Side-chain edits to a minibinder against an Actinokineospora tetratricopeptide repeat protein

The target, a tetratricopeptide repeat protein from Actinokineospora, has the sequence: MDPTSSNTDDGLLDSLLEAAHRHRLNGKPDRALTLLHQAISLGGEDRAYARATTADLLFSIGEVEGAREQLHFLRTETPVWSAPCQLVAEMAGDRGELPEALSWYDLALANLPEEDMAEMDGPNAGYCFANSLLNARNRVRRAMDRPLDDWDNMTIDFKDR

The starting design, a 63-residue minibinder, has the sequence: MARRTKLGVMARELLIMAEEMAEYGDPDDTEEMLEFIIERFSDHPQLEELVAEAEDMLAELRR

Predicted structure:
């Protein structure tokens, strides 16, 4: 295999995030942040994942202004990447911040590529990424006691079958 | 860790859906989704723990 066929290197993002996570667990957030800043320099969708991870770390150590700045960059940088937004939503949900989680799920769906949403009409609709995102959003909306909206109504929820 | 990619985010949500189906839904649909998770993600080492959980659930369902 030609190792130069992919220089965006999913392995590099993974390595940086894993090392940052190890430093975080060892009580070394400054070292974790240094690695996360390197991951941000990768650009593209990798940057978006790194910003989501950075924000979560910053929230956990009480650096709220810095965390909000990272989330602001995620909302304003183009393109907005659907899967990193879903990750932010999950992290917010894990912190119990349901309105914030819902806001990020909405952003994730609004930026879902058309080809991903089209899988809802295909043979694997129940298992596709779009349906997974719809289900995650629906779960938060149910926890917030919200009435069903159009996205909820298109969700394939096997519990109700 | 698996949460950092589109596949990881999807895999986590599919497993949550399978867990809910195991509790409240049709066991045939539950088995089908668990088989899908195992087949789709077994060649991704970073998802190894998630796949193992799906395998455990499937074994329990079949008892």
């Amino acid at each position: 295999m030609d190792p130069t066929s992919s220089n965006t290197d999913d392995g590099l993002l993974d390595s940086l995030l894993e090392a940052a996570h190890r430093h975080r667990l060892n009580g070394k957030p400054d070292r974790a942040l240094t690695l996360l800043h390197q991951a941000i320099s990768l650009g593209g969708e990798d940057r978006a994942y790194a910003r989501a991870t950075t924000a979560d770390l910053l929230f956990s150590i009480g650096e709220v202004e810095g965390a909000r700045e990272q989330l602001h960059f995620l909302r304003t940088e183009t393109p907005v990447w659907s899967a990193p937004c879903q990750l932010v939503a999950e992290m917010a949900g894990d912190r119990g911040e349901l309105p914030e989680a819902l806001s990020w799920y909405d952003l994730a769906l609004a930026n879902l590529p058309e080809e991903d949403m089209a899988e809802m009409d295909g043979p694997n609709a129940g298992y596709c990424f779009a349906n997974s995102l719809l289900n995650a959003r629906n779960r938060v909306r149910r926890a917030m006691d919200r009435p069903l909206d159009d996205w909820d109504n298109m969700t394939i929820d096997f519990k109700d079958r | 860790m698996a949460r950092r990619t589109k596949l990881g985010v999807m895999a986590r949500e599919l497993l949550i859906m399978a867990e809910e189906m195991a509790e409240y839904g049709d066991p045939d649909d539950t088995e089908e989704m668990l088989e899908f998770i195992i087949e789709r993600f077994s060649d991704h080492p970073q998802l190894e723990e998630l796949v193992a959980e799906a395998e455990d659930m499937l074994a329990e369902l079949r008892r």

The site is largely helical. The binder's first helix runs from target Y49, A83 and F129 toward target R139 and K159, and its second helix lies against target Y127 and F158. All structures, and all judgments of whether binding rises, falls or holds, are computed rather than measured. Each variant is compared with the baseline, the best design so far.

The R4N, L14K variant's affinity is estimated to be far lower than the baseline's. Binder R4 originally rests on target L17, and binder L14 on target Y127, but the variant cannot be placed reliably. A charge in place of a packing leucine is a plausible cause, though the edits are not separated.

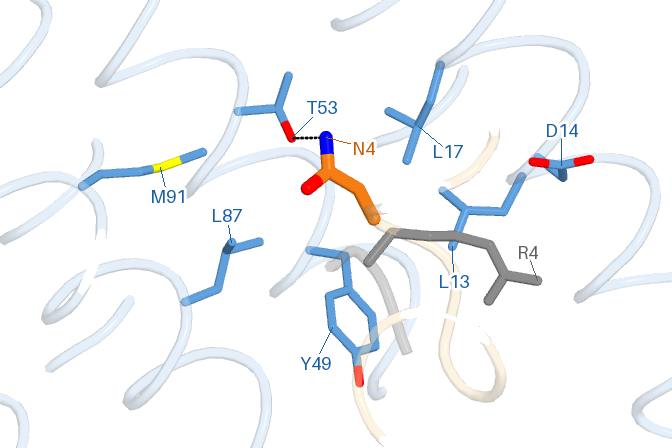
R4N near target L17 and Y49, with the old side chain gray, the new one orange and target residues blue. These views use one predicted model apiece and draw its polar contacts as dashes; the text goes by what most predictions agree on, which may be fewer bonds.

Under F36L, predicted affinity moves downward. Both side chains touch target Y127, but leucine probably covers its ring less well than a flat aromatic partner does.

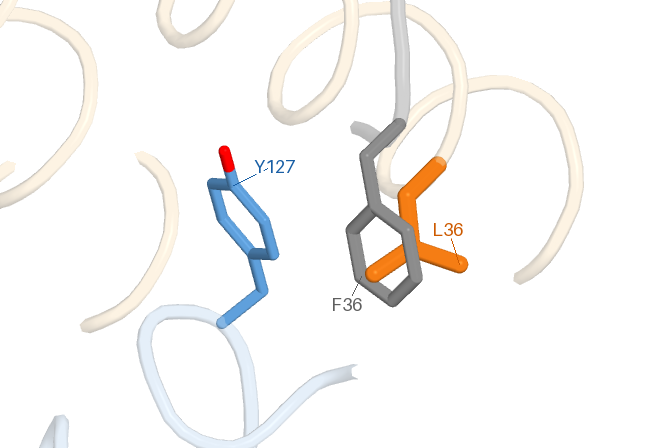
F36L beside target Y127.

The modelled grip of the K6M, L14P variant loosens sharply, and no convincing pose emerges. Methionine cannot keep binder K6's salt bridge to target D116, and proline is likely to distort the helix where it meets target Y127. Either could explain the loss.

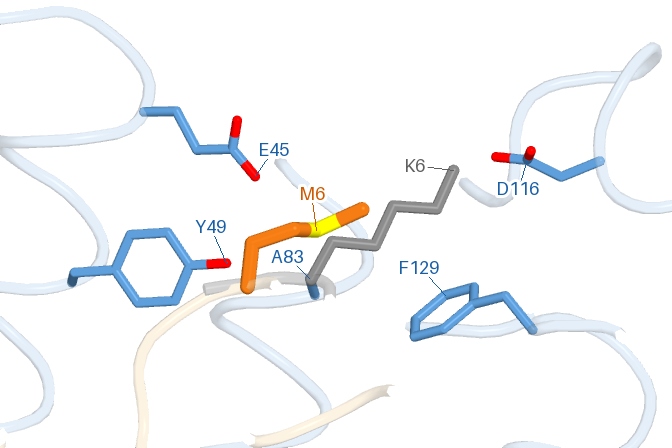
K6M, laid onto the earlier design's pose, near target Y49, D116 and F129.

The computed outcome of V9I is a large improvement. Valine touches target Q86, whereas isoleucine also reaches target A83 and F129, suggesting that the extra carbon fills a hydrophobic gap. Binder T5 also gains a hydrogen bond to target D14 and packing on target Y49. This variant becomes the baseline.

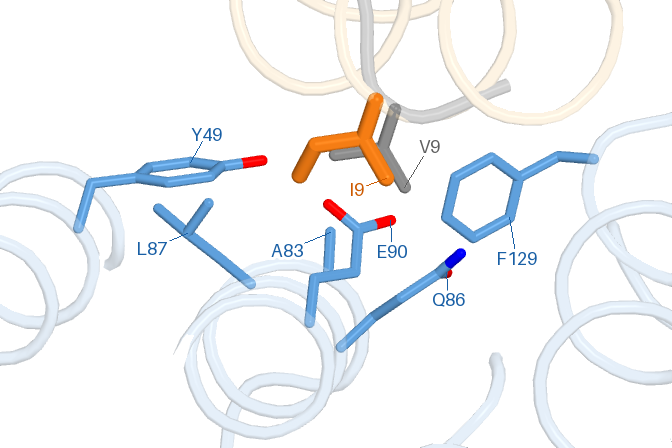
V9I among target A83, Q86 and F129.

With M17H and M33V, the binder is predicted to grip much worse. Both positions still touch target F158, but position 17 loses target N135 and position 33 loses target Y127. The long, flexible methionines seem to span this surface better than their replacements.

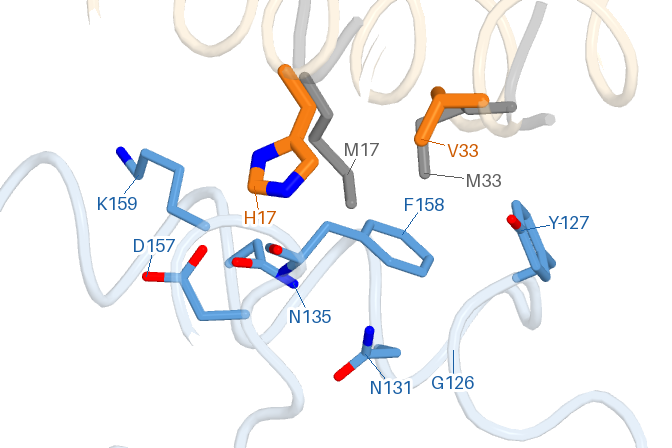
M17H and M33V near target Y127, N135 and F158.

With I16E and Q46R, the binder is expected to bind far less avidly. Glutamate lies against target R139, which isoleucine only grazes, and position 46 stays against target D14. Neither new charge forms a salt bridge, but the contacts do not explain so large a loss.

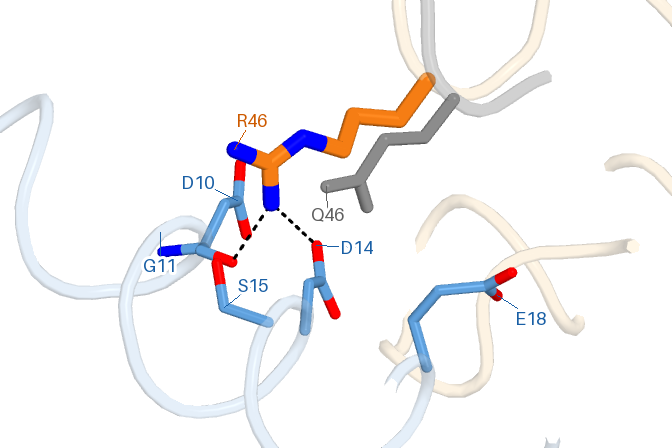
Q46R near target D14 and E18.

The Y24M, F36Y variant's estimated affinity is close to the baseline's. Methionine makes fuller contact with target K159, and tyrosine keeps the packing on target Y127 while adding a hydrogen bond to target N124. The pose shifts and binder T5 loses its hydrogen bond, perhaps offsetting these gains. Neither edit is kept.

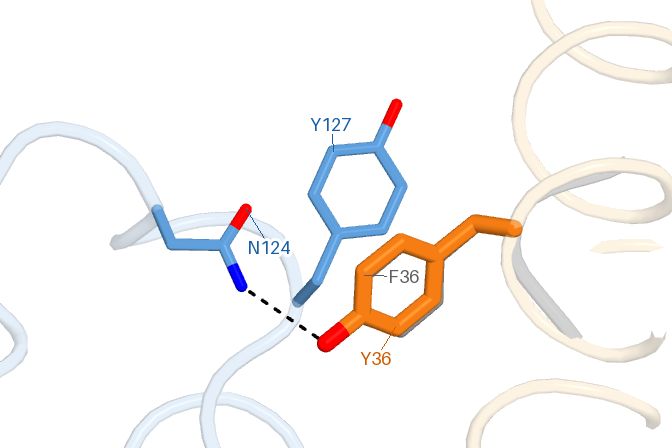
F36Y beside target N124 and Y127.

Under E13Y and I16Q, computed affinity falls. Tyrosine hydrogen-bonds to target N135 but gives up the glutamate's salt bridge to target R139, while position 16 still only brushes that arginine. The pose shifts, and the new bond apparently fails to compensate.

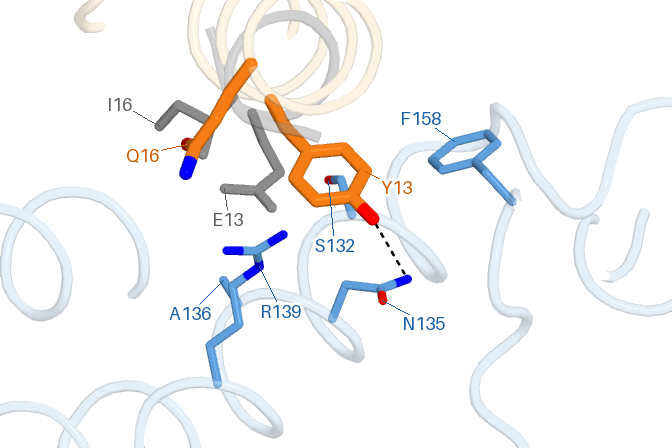
E13Y and I16Q near target S132, N135 and R139.

The predicted grip of the R12M, E20D variant loosens. Binder R12's salt bridges to target E90 and D94 disappear. Aspartate at position 20 still touches target K159 but no longer pairs with target R139, probably because it is shorter than glutamate.

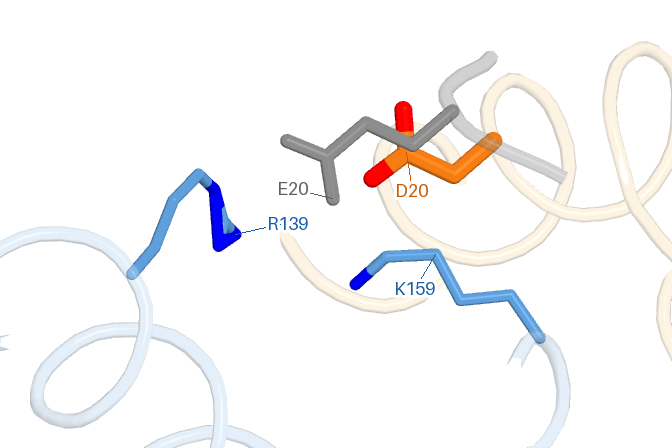
E20D near target R139 and K159.

The modelled outcome of R3I and M10L is an improvement. Binder R3 has no lasting partner, whereas isoleucine lies against target D14 and E18. Leucine at position 10 keeps target F129 but lets go of target C128, and binder A2 now meets target H21. Better packing near the binder's N-terminus may be responsible, though neither edit is tested alone. Both enter the baseline.

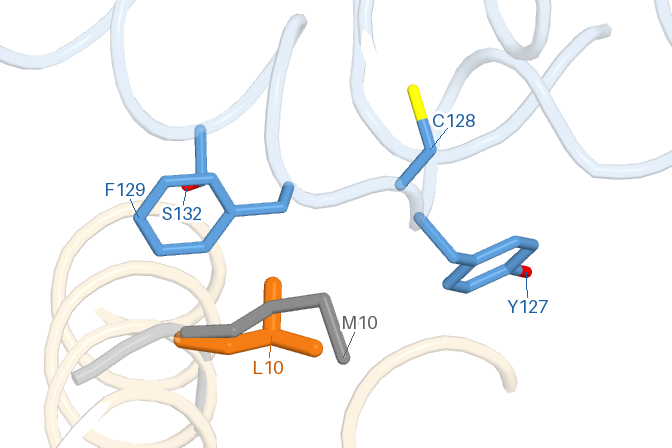
M10L near target C128 and F129.

With T5V and R12G, the binder is predicted to grip worse. Valine keeps target Y49 but loses target L13, and binder K6's backbone hydrogen bond to that tyrosine goes. Glycine removes the salt bridges to target E90 and D94 and may also destabilize the helix.

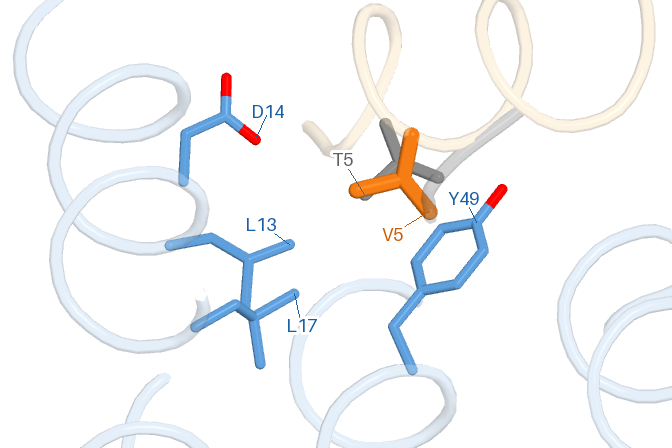
T5V near target L13 and Y49.

With E13K and D29E, the binder is expected to bind much less avidly. Lysine pairs with target E90, replacing a close approach of like charges, but forfeits the bridge to target R139. Position 29 loses its bridge to target R161, and the pose shifts. Pairing with R139 appears to be the more valuable job for position 13.

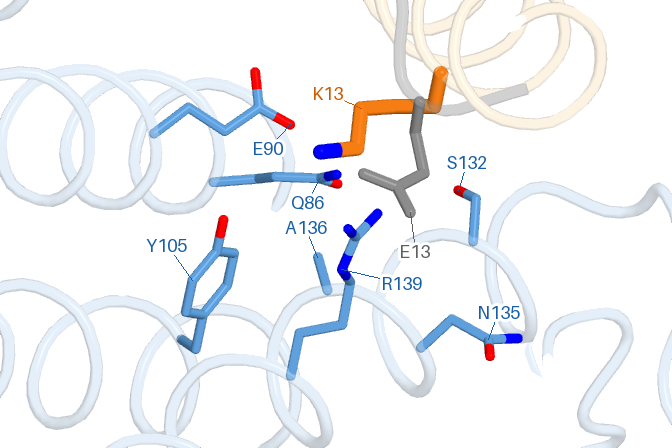
E13K near target E90, S132 and R139.

The I16D, E20T variant's affinity is estimated to be far below the baseline's. Binder I16 by now packs against target R139, and aspartate abandons that contact. Threonine touches target K159 but cannot replace the glutamate's bridges to target R139 and R142. Both edits thus withdraw from the same basic patch.

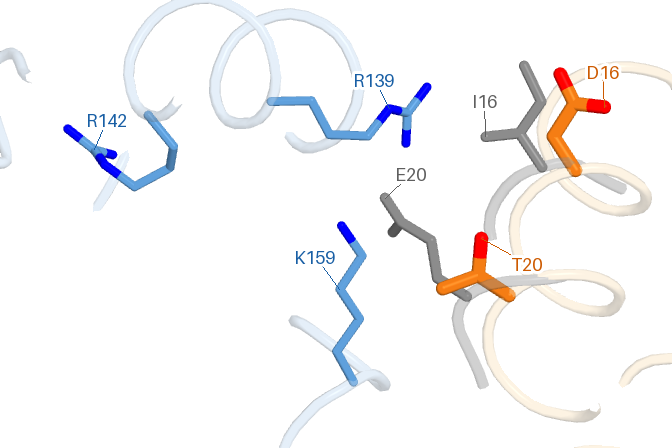
I16D and E20T near target R139, R142 and K159.

Under I9K, predicted affinity drops steeply. Isoleucine nestles among target A83, Q86, L87 and F129. Lysine keeps only Q86 of these and forms a salt bridge with target E90 as the pose shifts. Together with V9I, this suggests that filling the hydrophobic pocket matters more than an ion pair at its rim.

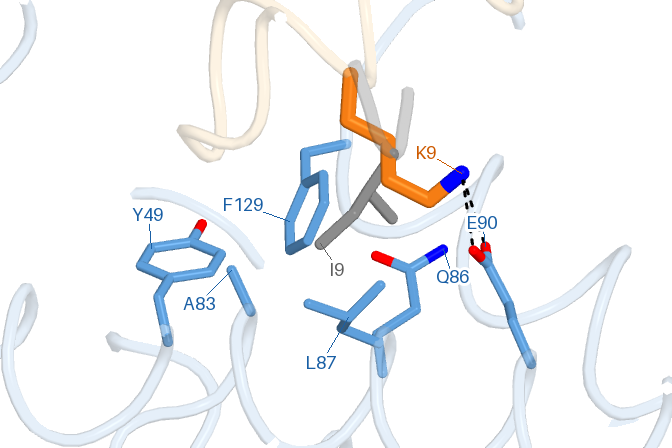
I9K near target A83, L87, E90 and F129.

The computed grip of the A2Q variant neither tightens nor loosens appreciably. Glutamine rests on target H21 as alanine does, so the longer side chain seems to add little. The baseline stands.

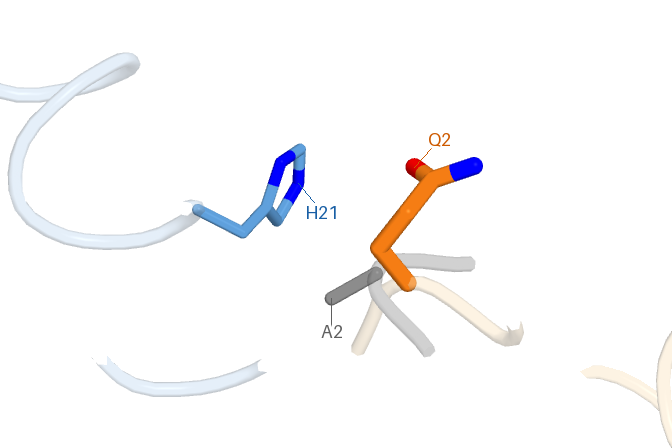
A2Q beside target H21.

The predicted outcome of A2L and D29E is essentially no change, and neither is kept. Leucine only skims target H21, while glutamate preserves the aspartate's bridge to target R161. Since D29E is tolerated here, E13K is the likelier cause of the earlier loss in which they were paired.

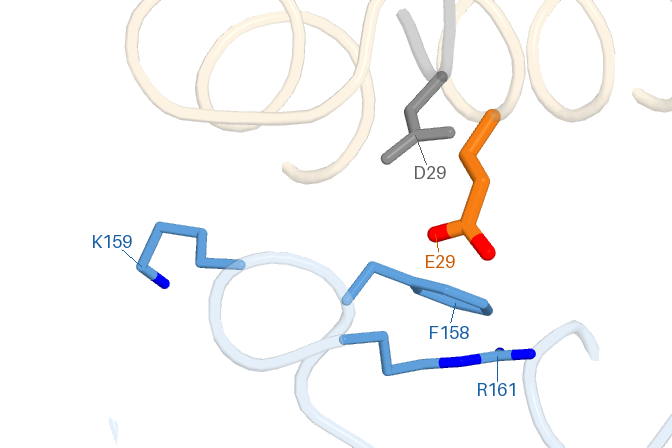
D29E near target F158 and R161.

With R4F and E32K, the binder is modelled to grip better. In the baseline, binder R4 touches target L87 and pairs with target E90, whereas phenylalanine settles against target L17 and H21, a surface suited to a ring. Position 32 goes from no stable contact to grazing target Y127, and binder E20 gains a bridge to target K159. The contacts point to R4F, but it is not isolated. Both edits are kept.

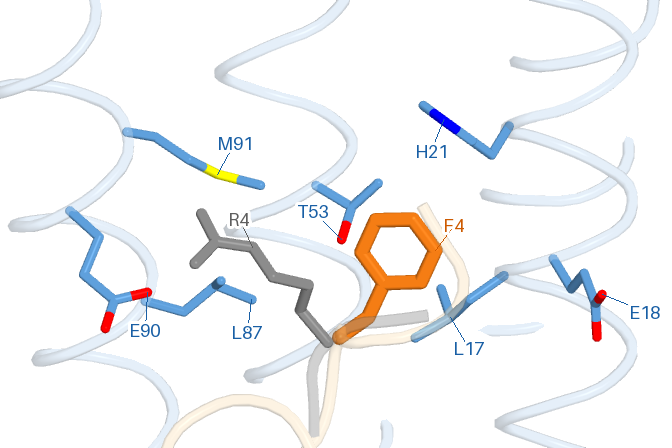
R4F near target L17, H21 and E90.

The best design carries R3I, R4F, V9I, M10L and E32K. It has a confidently modelled interface and is predicted to bind far better than the start. Its sequence is: MAIFTKLGILARELLIMAEEMAEYGDPDDTEKMLEFIIERFSDHPQLEELVAEAEDMLAELRR

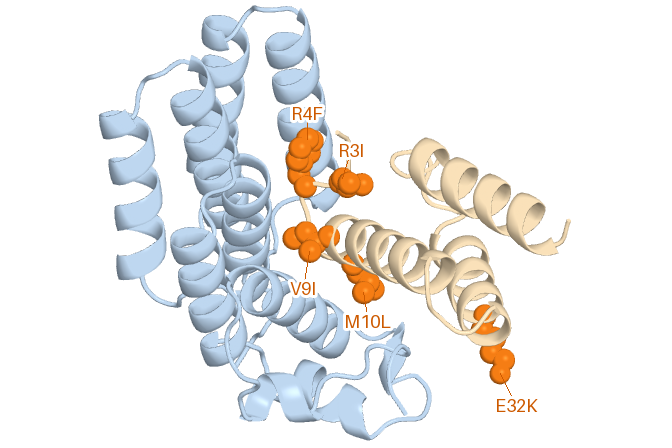
The final complex, with the target pale blue, the binder pale orange and side chains that differ from the start as orange spheres.

Against this target, the predictions most clearly favor isoleucine at binder position 9, filling the pocket of target A83, L87 and F129, and an aromatic ring at position 36 against target Y127. Evidence from paired edits also favors phenylalanine at position 4 against target L17 and H21, leucine at 14 against target Y127, and methionines at 17 and 33 against target F158. Position 10 accepts leucine against target F129, and position 2 is permissive.

Around this packing, the predictions favor long, complementary charges: binder K6 for target D116, binder R12 for target E90, and binder E13 and E20 for target R139, with nonpolar binder I16 alongside. Either acid serves at position 29, opposite target R161. They disfavor charge or proline at the core packing positions, shortening the side chains that reach target R139, and trading an established contact for a new polar bond.